The starting design is a 65-residue minibinder that lays two strands alongside strands of its target, the DNA repair protein RecN from Sphaerochaeta sp., and rests two helices against the neighboring surface.

Target sequence: MLRSKRREAAQRLQREVEERLKSLGMKEARFSILFQEIEPGPSGADEVSFAICANPGLPMRSIKDVASGGELSRIMLAVKTSLAESDSIPTLIFDEVDAGIGGSVALSVAQQLVHLGRTHQVIVITHLASIASKADTQFVVSKDIRNQMSYSTIRIVKGSERQKEIARMLSGDDNSPESLEHAKKLLQETP

Starting design: QRPPKIFVIISFDDDDRLYIIARVAAAVAIEYRRDEVEVFSGNPERLRRFLRLLRRLLRRARRRR

Predicted structure:
């Protein structure tokens, strides 16, 4: 009875995760939740693990064994977004979530990060303006060289300084009227 | 409870980025009064190094209490 309700919930989660993966540029990915019997304990008789197959013809593999690229980070974004209301981990960090993507996929990543940010503290490392512009707070890391030594510093950017930084992320030029206008439009878009 | 927030960090240097990100993550985790953080990265070596840095920073912050 309890196992039956867990398996029904798992099937709904599998479908939801697969749907989100399509919008993240992984239209052929399959996602499975695997139940494995273990010795009975406080959590019940089953162990749960996640498996993914990113490409047709490849075997399902444990998420823990996926070793490369922004795809792992985006798979976990889809999983965490689908579990957002029941997940108890308060702070999530996504690194390399923007690797190898642009256009509509980057917008979908940004939208899912905004959704996840409603229930979690989310930290995103990104070089994409379309993702950065959806954040509540934007930090910029800069190198500073003093006495021939390199230092890294961090600051929060707001207002016109944030607009200039978004413009720089778009084109590398934070003084172009075209780039500043594009940055303004991105910052005005509602998540 | 305060609403969660999205923080964005832009970095060009992997070594400096790792340390700075760990400092921000530790500060955010302490603000939530929890030291639980999940990190998702496609680079296993960088992930291991980051987690070691994060644990060290969290231990240091706890000793001040």
């Amino acid at each position: 009875m309890l196992r039956s309700k867990r398996r029904e919930a798992a099937q709904r989660l599998q479908r939801e995760v697969e749907e989100r993966l399509k919008s993240l540029g992984m239209k052929e990915a399959r996602f499975s939740i695997l139940f494995q019997e273990i010795e009975p304990g406080p959590s019940g008789a089953d162990e749960v693990s996640f498996a993914i197959c990113a490409n047709p013809g490849l075997p399902m593999r444990s998420i823990k064994d996926v070793a490369s690229g922004g795809e792992l980070s985006r798979i976990m974004l889809a999983v965490k977004t689908s579990l957002a209301e029941s997940d108890s981990i308060p702070t999530l960090i996504f690194d390399e979530v923007d690797a190898g993507i642009g256009g509509s996929v980057a917008l979908s990543v940004a939208q899912q990060l905004v959704h996840l940010g409603r229930t979690h503290q989310v930290i995103v490392i990104t070089h994409l303006a379309s993702i950065a512009s959806k954040a509540d707070t934007q930090f910029v890391v800069s190198k500073d060289i003093r006495n021939q030594m390199s230092y890294s510093t961090i600051r929060i950017v707001k207002g016109s300084e944030r607009q200039k930084e978004i413009a720089r992320m778009l084109s590398g030029d934070d003084n172009s009227p075209e780039s500043l206008e594009h940055a303004k439009k991105l910052l005005q878009e509602t998540p | 409870q305060r609403p969660p927030k999205i923080f964005v960090i832009i970095s060009f240097d992997d070594d400096d980025r790792l340390y700075i990100i760990a400092r921000v993550a530790a500060a955010v985790a302490i603000e939530y009064r929890r030291d639980e953080v999940e990190v998702f990265s496609g680079n296993p070596e960088r992930l291991r190094r980051f987690l070691r840095l994060l644990r060290r920073l969290l231990r240091r912050a706890r000793r001040r209490r």

The binder's first strand, Ile6 to Ile10, runs between target segments Val122 to Thr126 and Asp136 to Val141, forming backbone hydrogen bonds with both. Its second strand, Glu36 to Phe40, pairs with the target's Thr91 to Asp95. All structures and effects here are computed, not measured, with each outcome resting on how a structure prediction model rates the interface. Each round mutates the parent, meaning the best design so far.

## Round 1: Ala25Val

What happens when Ala25Val enlarges a side chain in the first helix?

Predicted binding is weaker, and the parent stays. Ala25 only grazes the target's Ile93 and Ile123. Branched valine may crowd that spot or suit the helix less well, but the mutant cannot be placed reliably enough to tell.

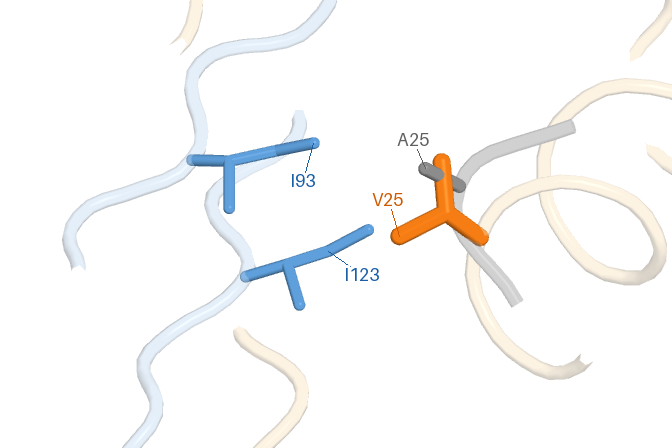
Ala25Val near target Ile93 and Ile123, with the old side chain gray, the new one orange and target residues blue. These views use one predicted model apiece and draw its polar contacts as dashes; a bond that most other predictions lack is treated as absent in the text.

## Round 2: Glu38Asp

How does Glu38Asp, a shorter acid in the second strand, fare?

Predicted affinity is lower, so Glu38 remains. It forms a salt bridge with target Lys80 and touches Ile89, close to the negative Asp87. Aspartate may lack the necessary reach, although the mutant's position is uncertain.

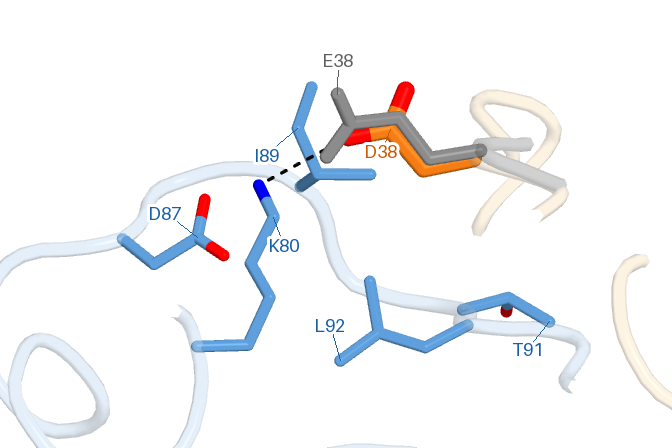
Glu38Asp with target Lys80, Asp87 and Ile89.

## Round 3: Arg46Gln

What does Arg46Gln do in the second helix?

It is predicted to be damaging and is discarded. Arg46 forms salt bridges with target Asp95 and Glu96, which neutral glutamine cannot do. That loss is a plausible cause, though no dependable structure emerges for the mutant complex.

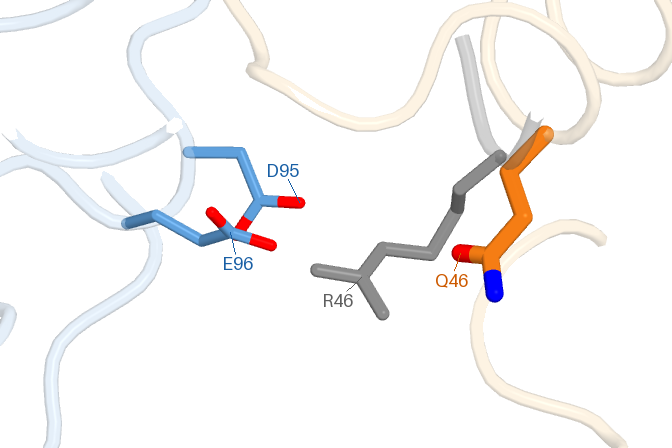
Arg46Gln beside target Asp95 and Glu96.

## Round 4: Pro4His and Ile10Asp

What follows from Pro4His in the opening loop plus Ile10Asp in the first strand?

Predicted binding is stronger, making this the new parent. Pro4 rests against target Gly117 to His120, whereas His4 forms backbone hydrogen bonds with Gly117 and Val122, perhaps helped by the amide hydrogen that proline lacks. Ile10 contacts target Gln138 and Met169 and pairs with Phe139 and Val141; Asp10 hardly reaches the target in this model. Neither mutation can be credited alone.

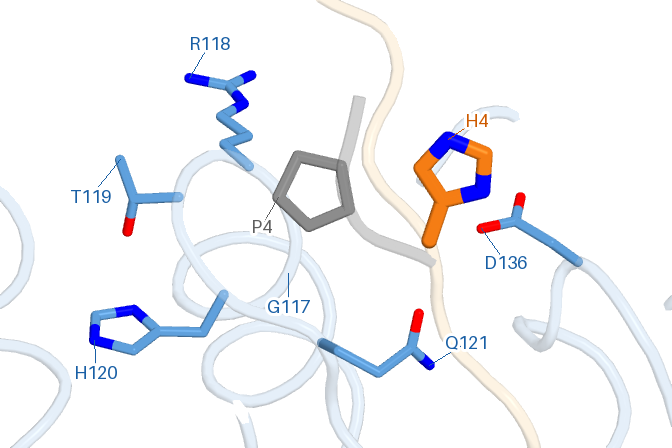
Pro4His with target Gly117 to Gln121 and Asp136.

## Round 5: Ile9Arg and Asp16Asn

How do Ile9Arg in the first strand and Asp16Asn in the following loop affect the design?

Predicted affinity is much lower, and both are dropped. In this parent, Ile9 lies against target Gln138 and Met169, while Asp16 only brushes Tyr151 and Ser152. Putting a charge in a hydrophobic contact seems the likelier problem, but the mutations are not separated and the mutant has no reliable placement.

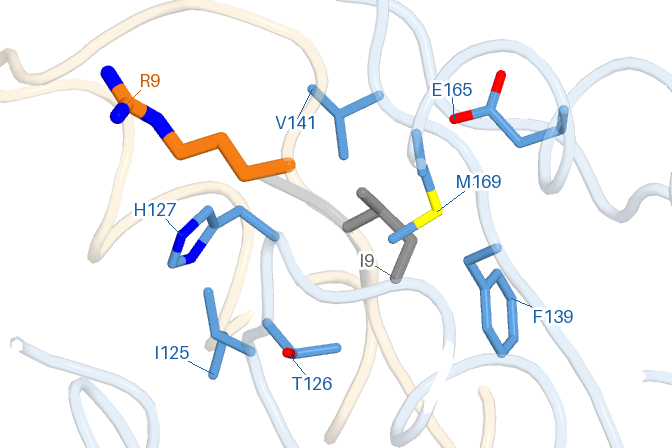
Ile9Arg with target Ile125, Phe139, Val141 and Met169.

## Round 6: Phe12Glu and Arg17His

What comes of Phe12Glu and Arg17His, both in the loop after the first strand?

The pair is predicted to be advantageous and carries forward. Phe12 touches target Asp95 and Ile125, while Glu12 instead forms a salt bridge with Arg168. His17 keeps the arginine's contact with target Val141, and His4 gains contacts with Thr119 and His120. The new charge pair may contribute, though it is not tested alone.

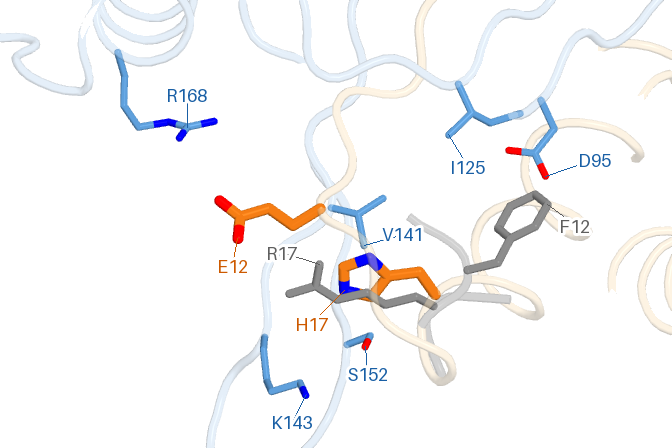
Phe12Glu and Arg17His with target Asp95, Ile125, Val141 and Arg168.

## Round 7: Ser11Leu and Val24Ile

Which way do Ser11Leu in the first strand and Val24Ile in the first helix move the prediction?

Predicted affinity is higher, and both join the parent. Leu11 loses serine's backbone bond to target Thr126 but touches Ile125 as well as Val141. Ile24, like valine, sits against target Phe139 and Ile154. Glu12 gains a backbone bond to Val141, while binder Asp14 loses its salt bridge to Lys143. Together, the larger side chains may cover this hydrophobic surface more fully.

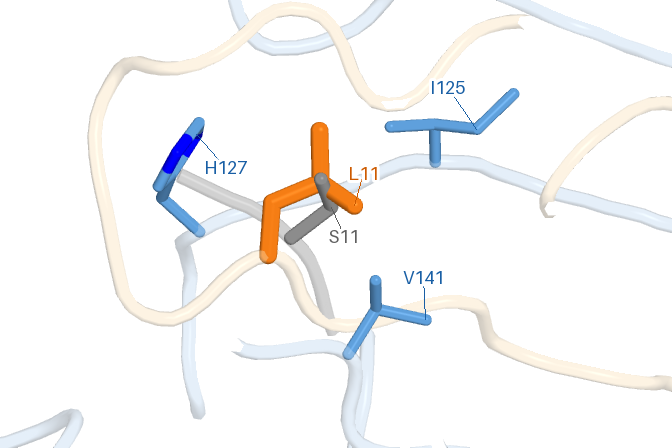
Ser11Leu among target Ile125, His127 and Val141.

## Round 8: Ile6Asn and Val8Ile

What if the first strand takes both Ile6Asn and Val8Ile?

Predicted binding is far weaker, so the parent stands. Ile6 nestles against target Val114, Gly117 and Ala135, and Val8 against Val124, Thr126, Ala132 and Ala135. Asn6 makes only glancing contact, Ile8 retains just Val124, and both lose their backbone pairing. Polarity at position 6, extra bulk at position 8, or both may unseat the strand.

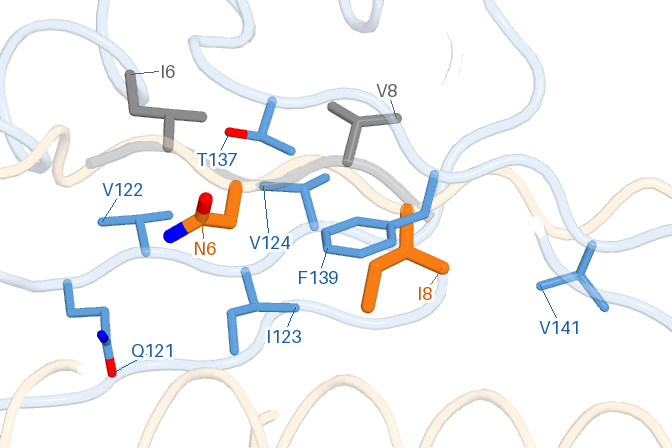
Ile6Asn and Val8Ile with target Gln121 to Val124 and Thr137.

## Round 9: His17Met

How does the loop mutation His17Met compare with the parent?

It is predicted to be very damaging and is not kept. His17 now touches target Val141, Ser142 and Lys143 and hydrogen-bonds to Ser152. Methionine retains only Val141, and binder Asp15 loses its contact with Lys143. The polar ring may help position this loop.

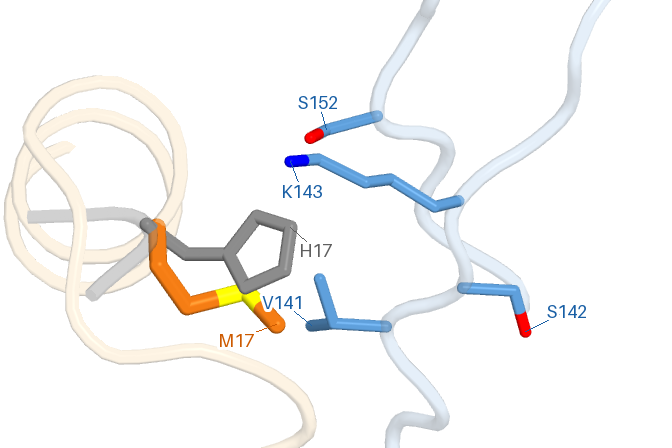
His17Met beside target Val141, Ser142, Lys143 and Ser152.

## Round 10: Ile9Leu

What is the effect of Ile9Leu, which moves a side-chain branch in the first strand?

Predicted affinity is much lower, and isoleucine stays. In the current parent it contacts target Ile123 and Ile125. Leucine keeps the backbone bonds to Val124 and Thr126 but trades Ile123 for Phe139, while binder His4 and His17 lose some contact. Isoleucine's preference for strands may matter, but these modest changes do not explain so large a drop.

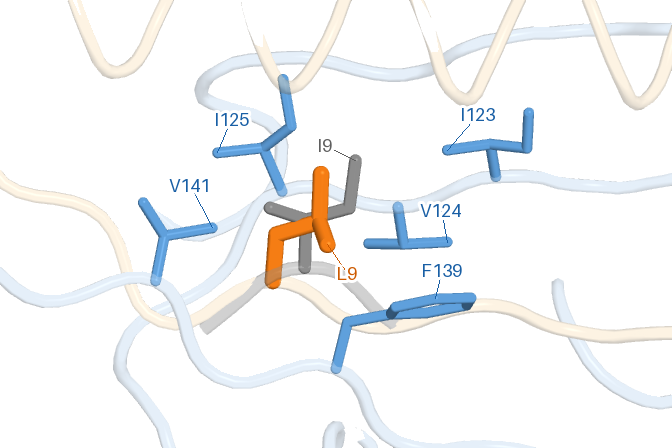
Ile9Leu with target Ile123, Ile125 and Phe139.

## Round 11: Ala29Met

What results when Ala29Met lengthens a side chain in the first helix?

Predicted binding is stronger, and the mutant becomes the parent. Alanine scarcely reaches target Thr91, whereas flexible methionine settles against it. Binder Val28 also gains contact with Phe139. This added packing appears to outweigh losses elsewhere, including the hydrogen bond from binder Ser41 to Asp95.

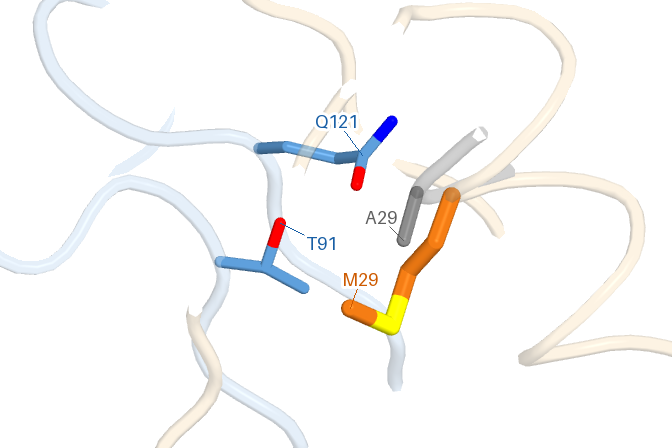
Ala29Met near target Thr91 and Gln121.

## Round 12: Val28Ala and Phe40Lys

How does the design respond to Val28Ala in the first helix with Phe40Lys in the second strand?

The combination is predicted to be highly damaging and is set aside. Ala28 gives up valine's packing against target Gln121, Ile123 and Phe139, making only a backbone hydrogen bond to Gln121. Lys40 keeps the strand pairing but loses target Leu92 and brings a positive charge near Lys80. Lost packing and repulsion could both contribute.

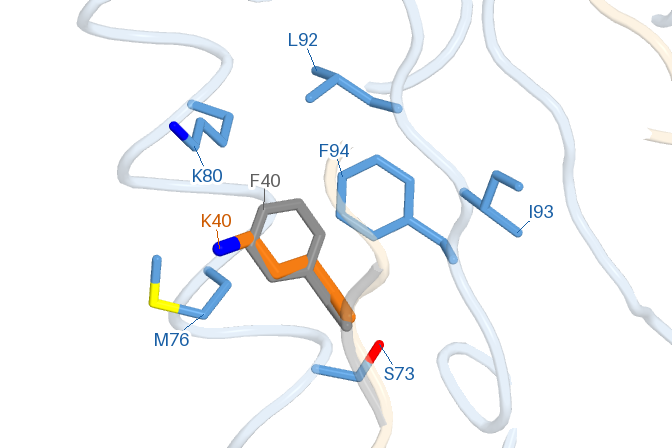
Phe40Lys among target Met76, Lys80, Leu92 and Phe94.

## Round 13: Ile20Glu

What happens when Ile20Glu puts an acid in the first helix?

Predicted affinity is higher, so the mutation is kept. Glu20 preserves isoleucine's contacts with target Val141, Ser152 and Ile154 and hydrogen-bonds to Ser152, as His17 stops doing so. Binder Ser41 also regains its bond to Asp95. Glutamate's carbon stem and polar tip seem to suit this mixed surface.

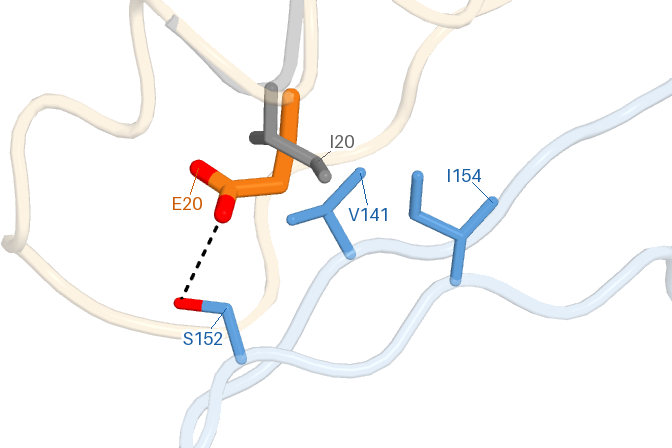
Ile20Glu with target Val141, Ser152 and Ile154.

## Round 14: Ile9Thr and Glu12Asp

Where do Ile9Thr in the first strand and Glu12Asp just beyond it lead?

Predicted binding is far weaker, and neither is retained. The binder shifts: position 9 leaves target Ile123 and Ile125 and pairs with Phe139 and Val141, while Ile6 loses Val114 and Gly117. Asp12 lacks glutamate's salt bridges to target Arg155 and Arg168. A more polar strand residue, a shorter acid, or both may upset the strand's alignment.

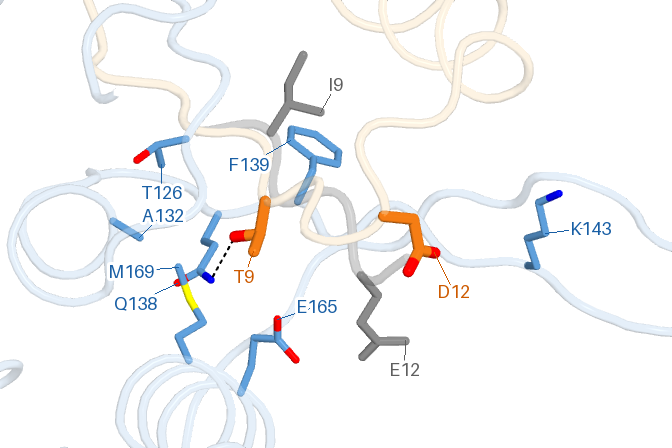
Ile9Thr and Glu12Asp with target Gln138, Phe139, Lys143 and Met169.

## Round 15: Ile6Leu

How does Ile6Leu play out in the first strand?

It is predicted to be tolerated, with no clear gain, so the parent is unchanged. Leucine keeps target Val114 and Ala135 and the backbone bonds to Asp136 and Thr137, exchanging Gly117 for Leu113, Val122 and Lys134. This pocket apparently accepts either hydrophobic shape.

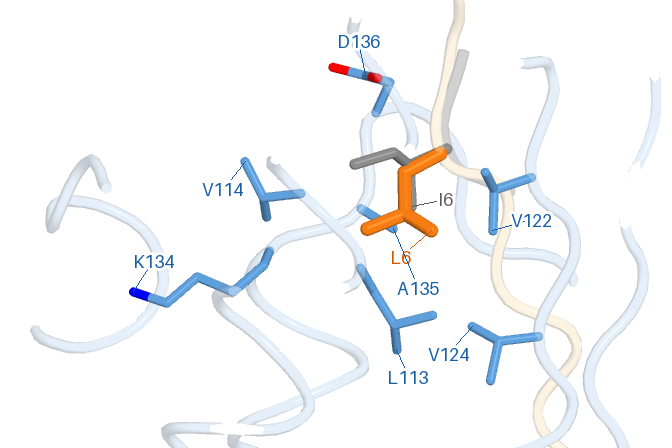
Ile6Leu among target Leu113, Val114, Val122 and Ala135.

## Round 16: Lys5Gln and Phe40Ile

What do Lys5Gln in the opening loop and Phe40Ile in the second strand do together?

Predicted affinity is about the same, and the parent is retained. Gln5 keeps the backbone bond to target Val122 but loses the one to Asp136. Ile40 holds the strand pairing and contacts with target Met76 and Phe94, swapping Lys80 and Leu92 for Ser73. An aromatic ring therefore seems dispensable, at least in this combination.

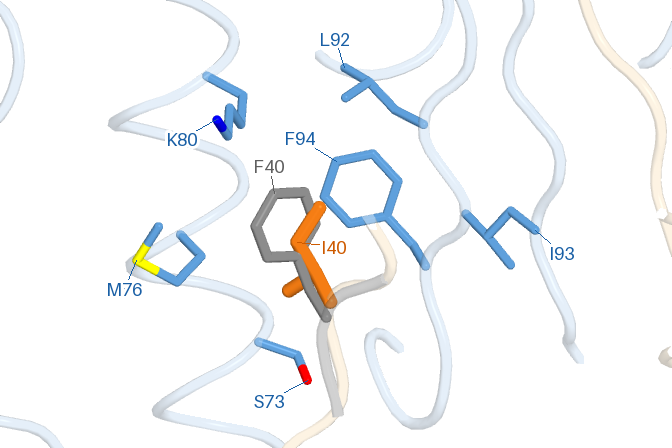
Phe40Ile with target Ser73, Met76 and Phe94.

## The final design

The best design comes from round 13 and carries Pro4His, Ile10Asp, Ser11Leu, Phe12Glu, Arg17His, Ile20Glu, Val24Ile and Ala29Met. Its predicted binding is far stronger than that of the starting design, and its interface is modelled with confidence.

Final sequence: QRPHKIFVIDLEDDDDHLYEIARIAAAVMIEYRRDEVEVFSGNPERLRRFLRLLRRLLRRARRRR

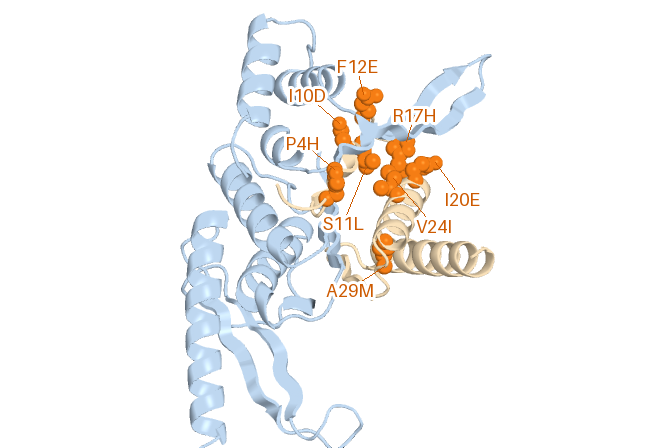
The final complex, with the target pale blue, the binder pale orange and side chains that differ from the start as orange spheres.

## What this target wants

The predictions favor two binder strands paired with the target's backbone. The first does well with isoleucine or leucine at position 6, valine at 8 and isoleucine at 9. The second suits Glu38 facing target Lys80 and a hydrophobic side chain at 40. Met29 adds helix packing, while Leu11 and Ile24 are favored as a pair.

Around this core, the predictions favor complementary polar groups: Arg46 facing target Asp95, Glu20 at Ser152, and His17 beside Val141 and Ser142. In the final model, Asp10 and Glu12 both form salt bridges with target Arg168, though neither is tested alone.

On the binder, the predictions argue against valine at 25, a shorter acid at 38, glutamine at 46, methionine at 17 and even leucine at 9. Paired mutations also caution, less directly, against polar residues at 6 or 9, more bulk at 8, shorter side chains at 12 or 28, and a positive charge at 40.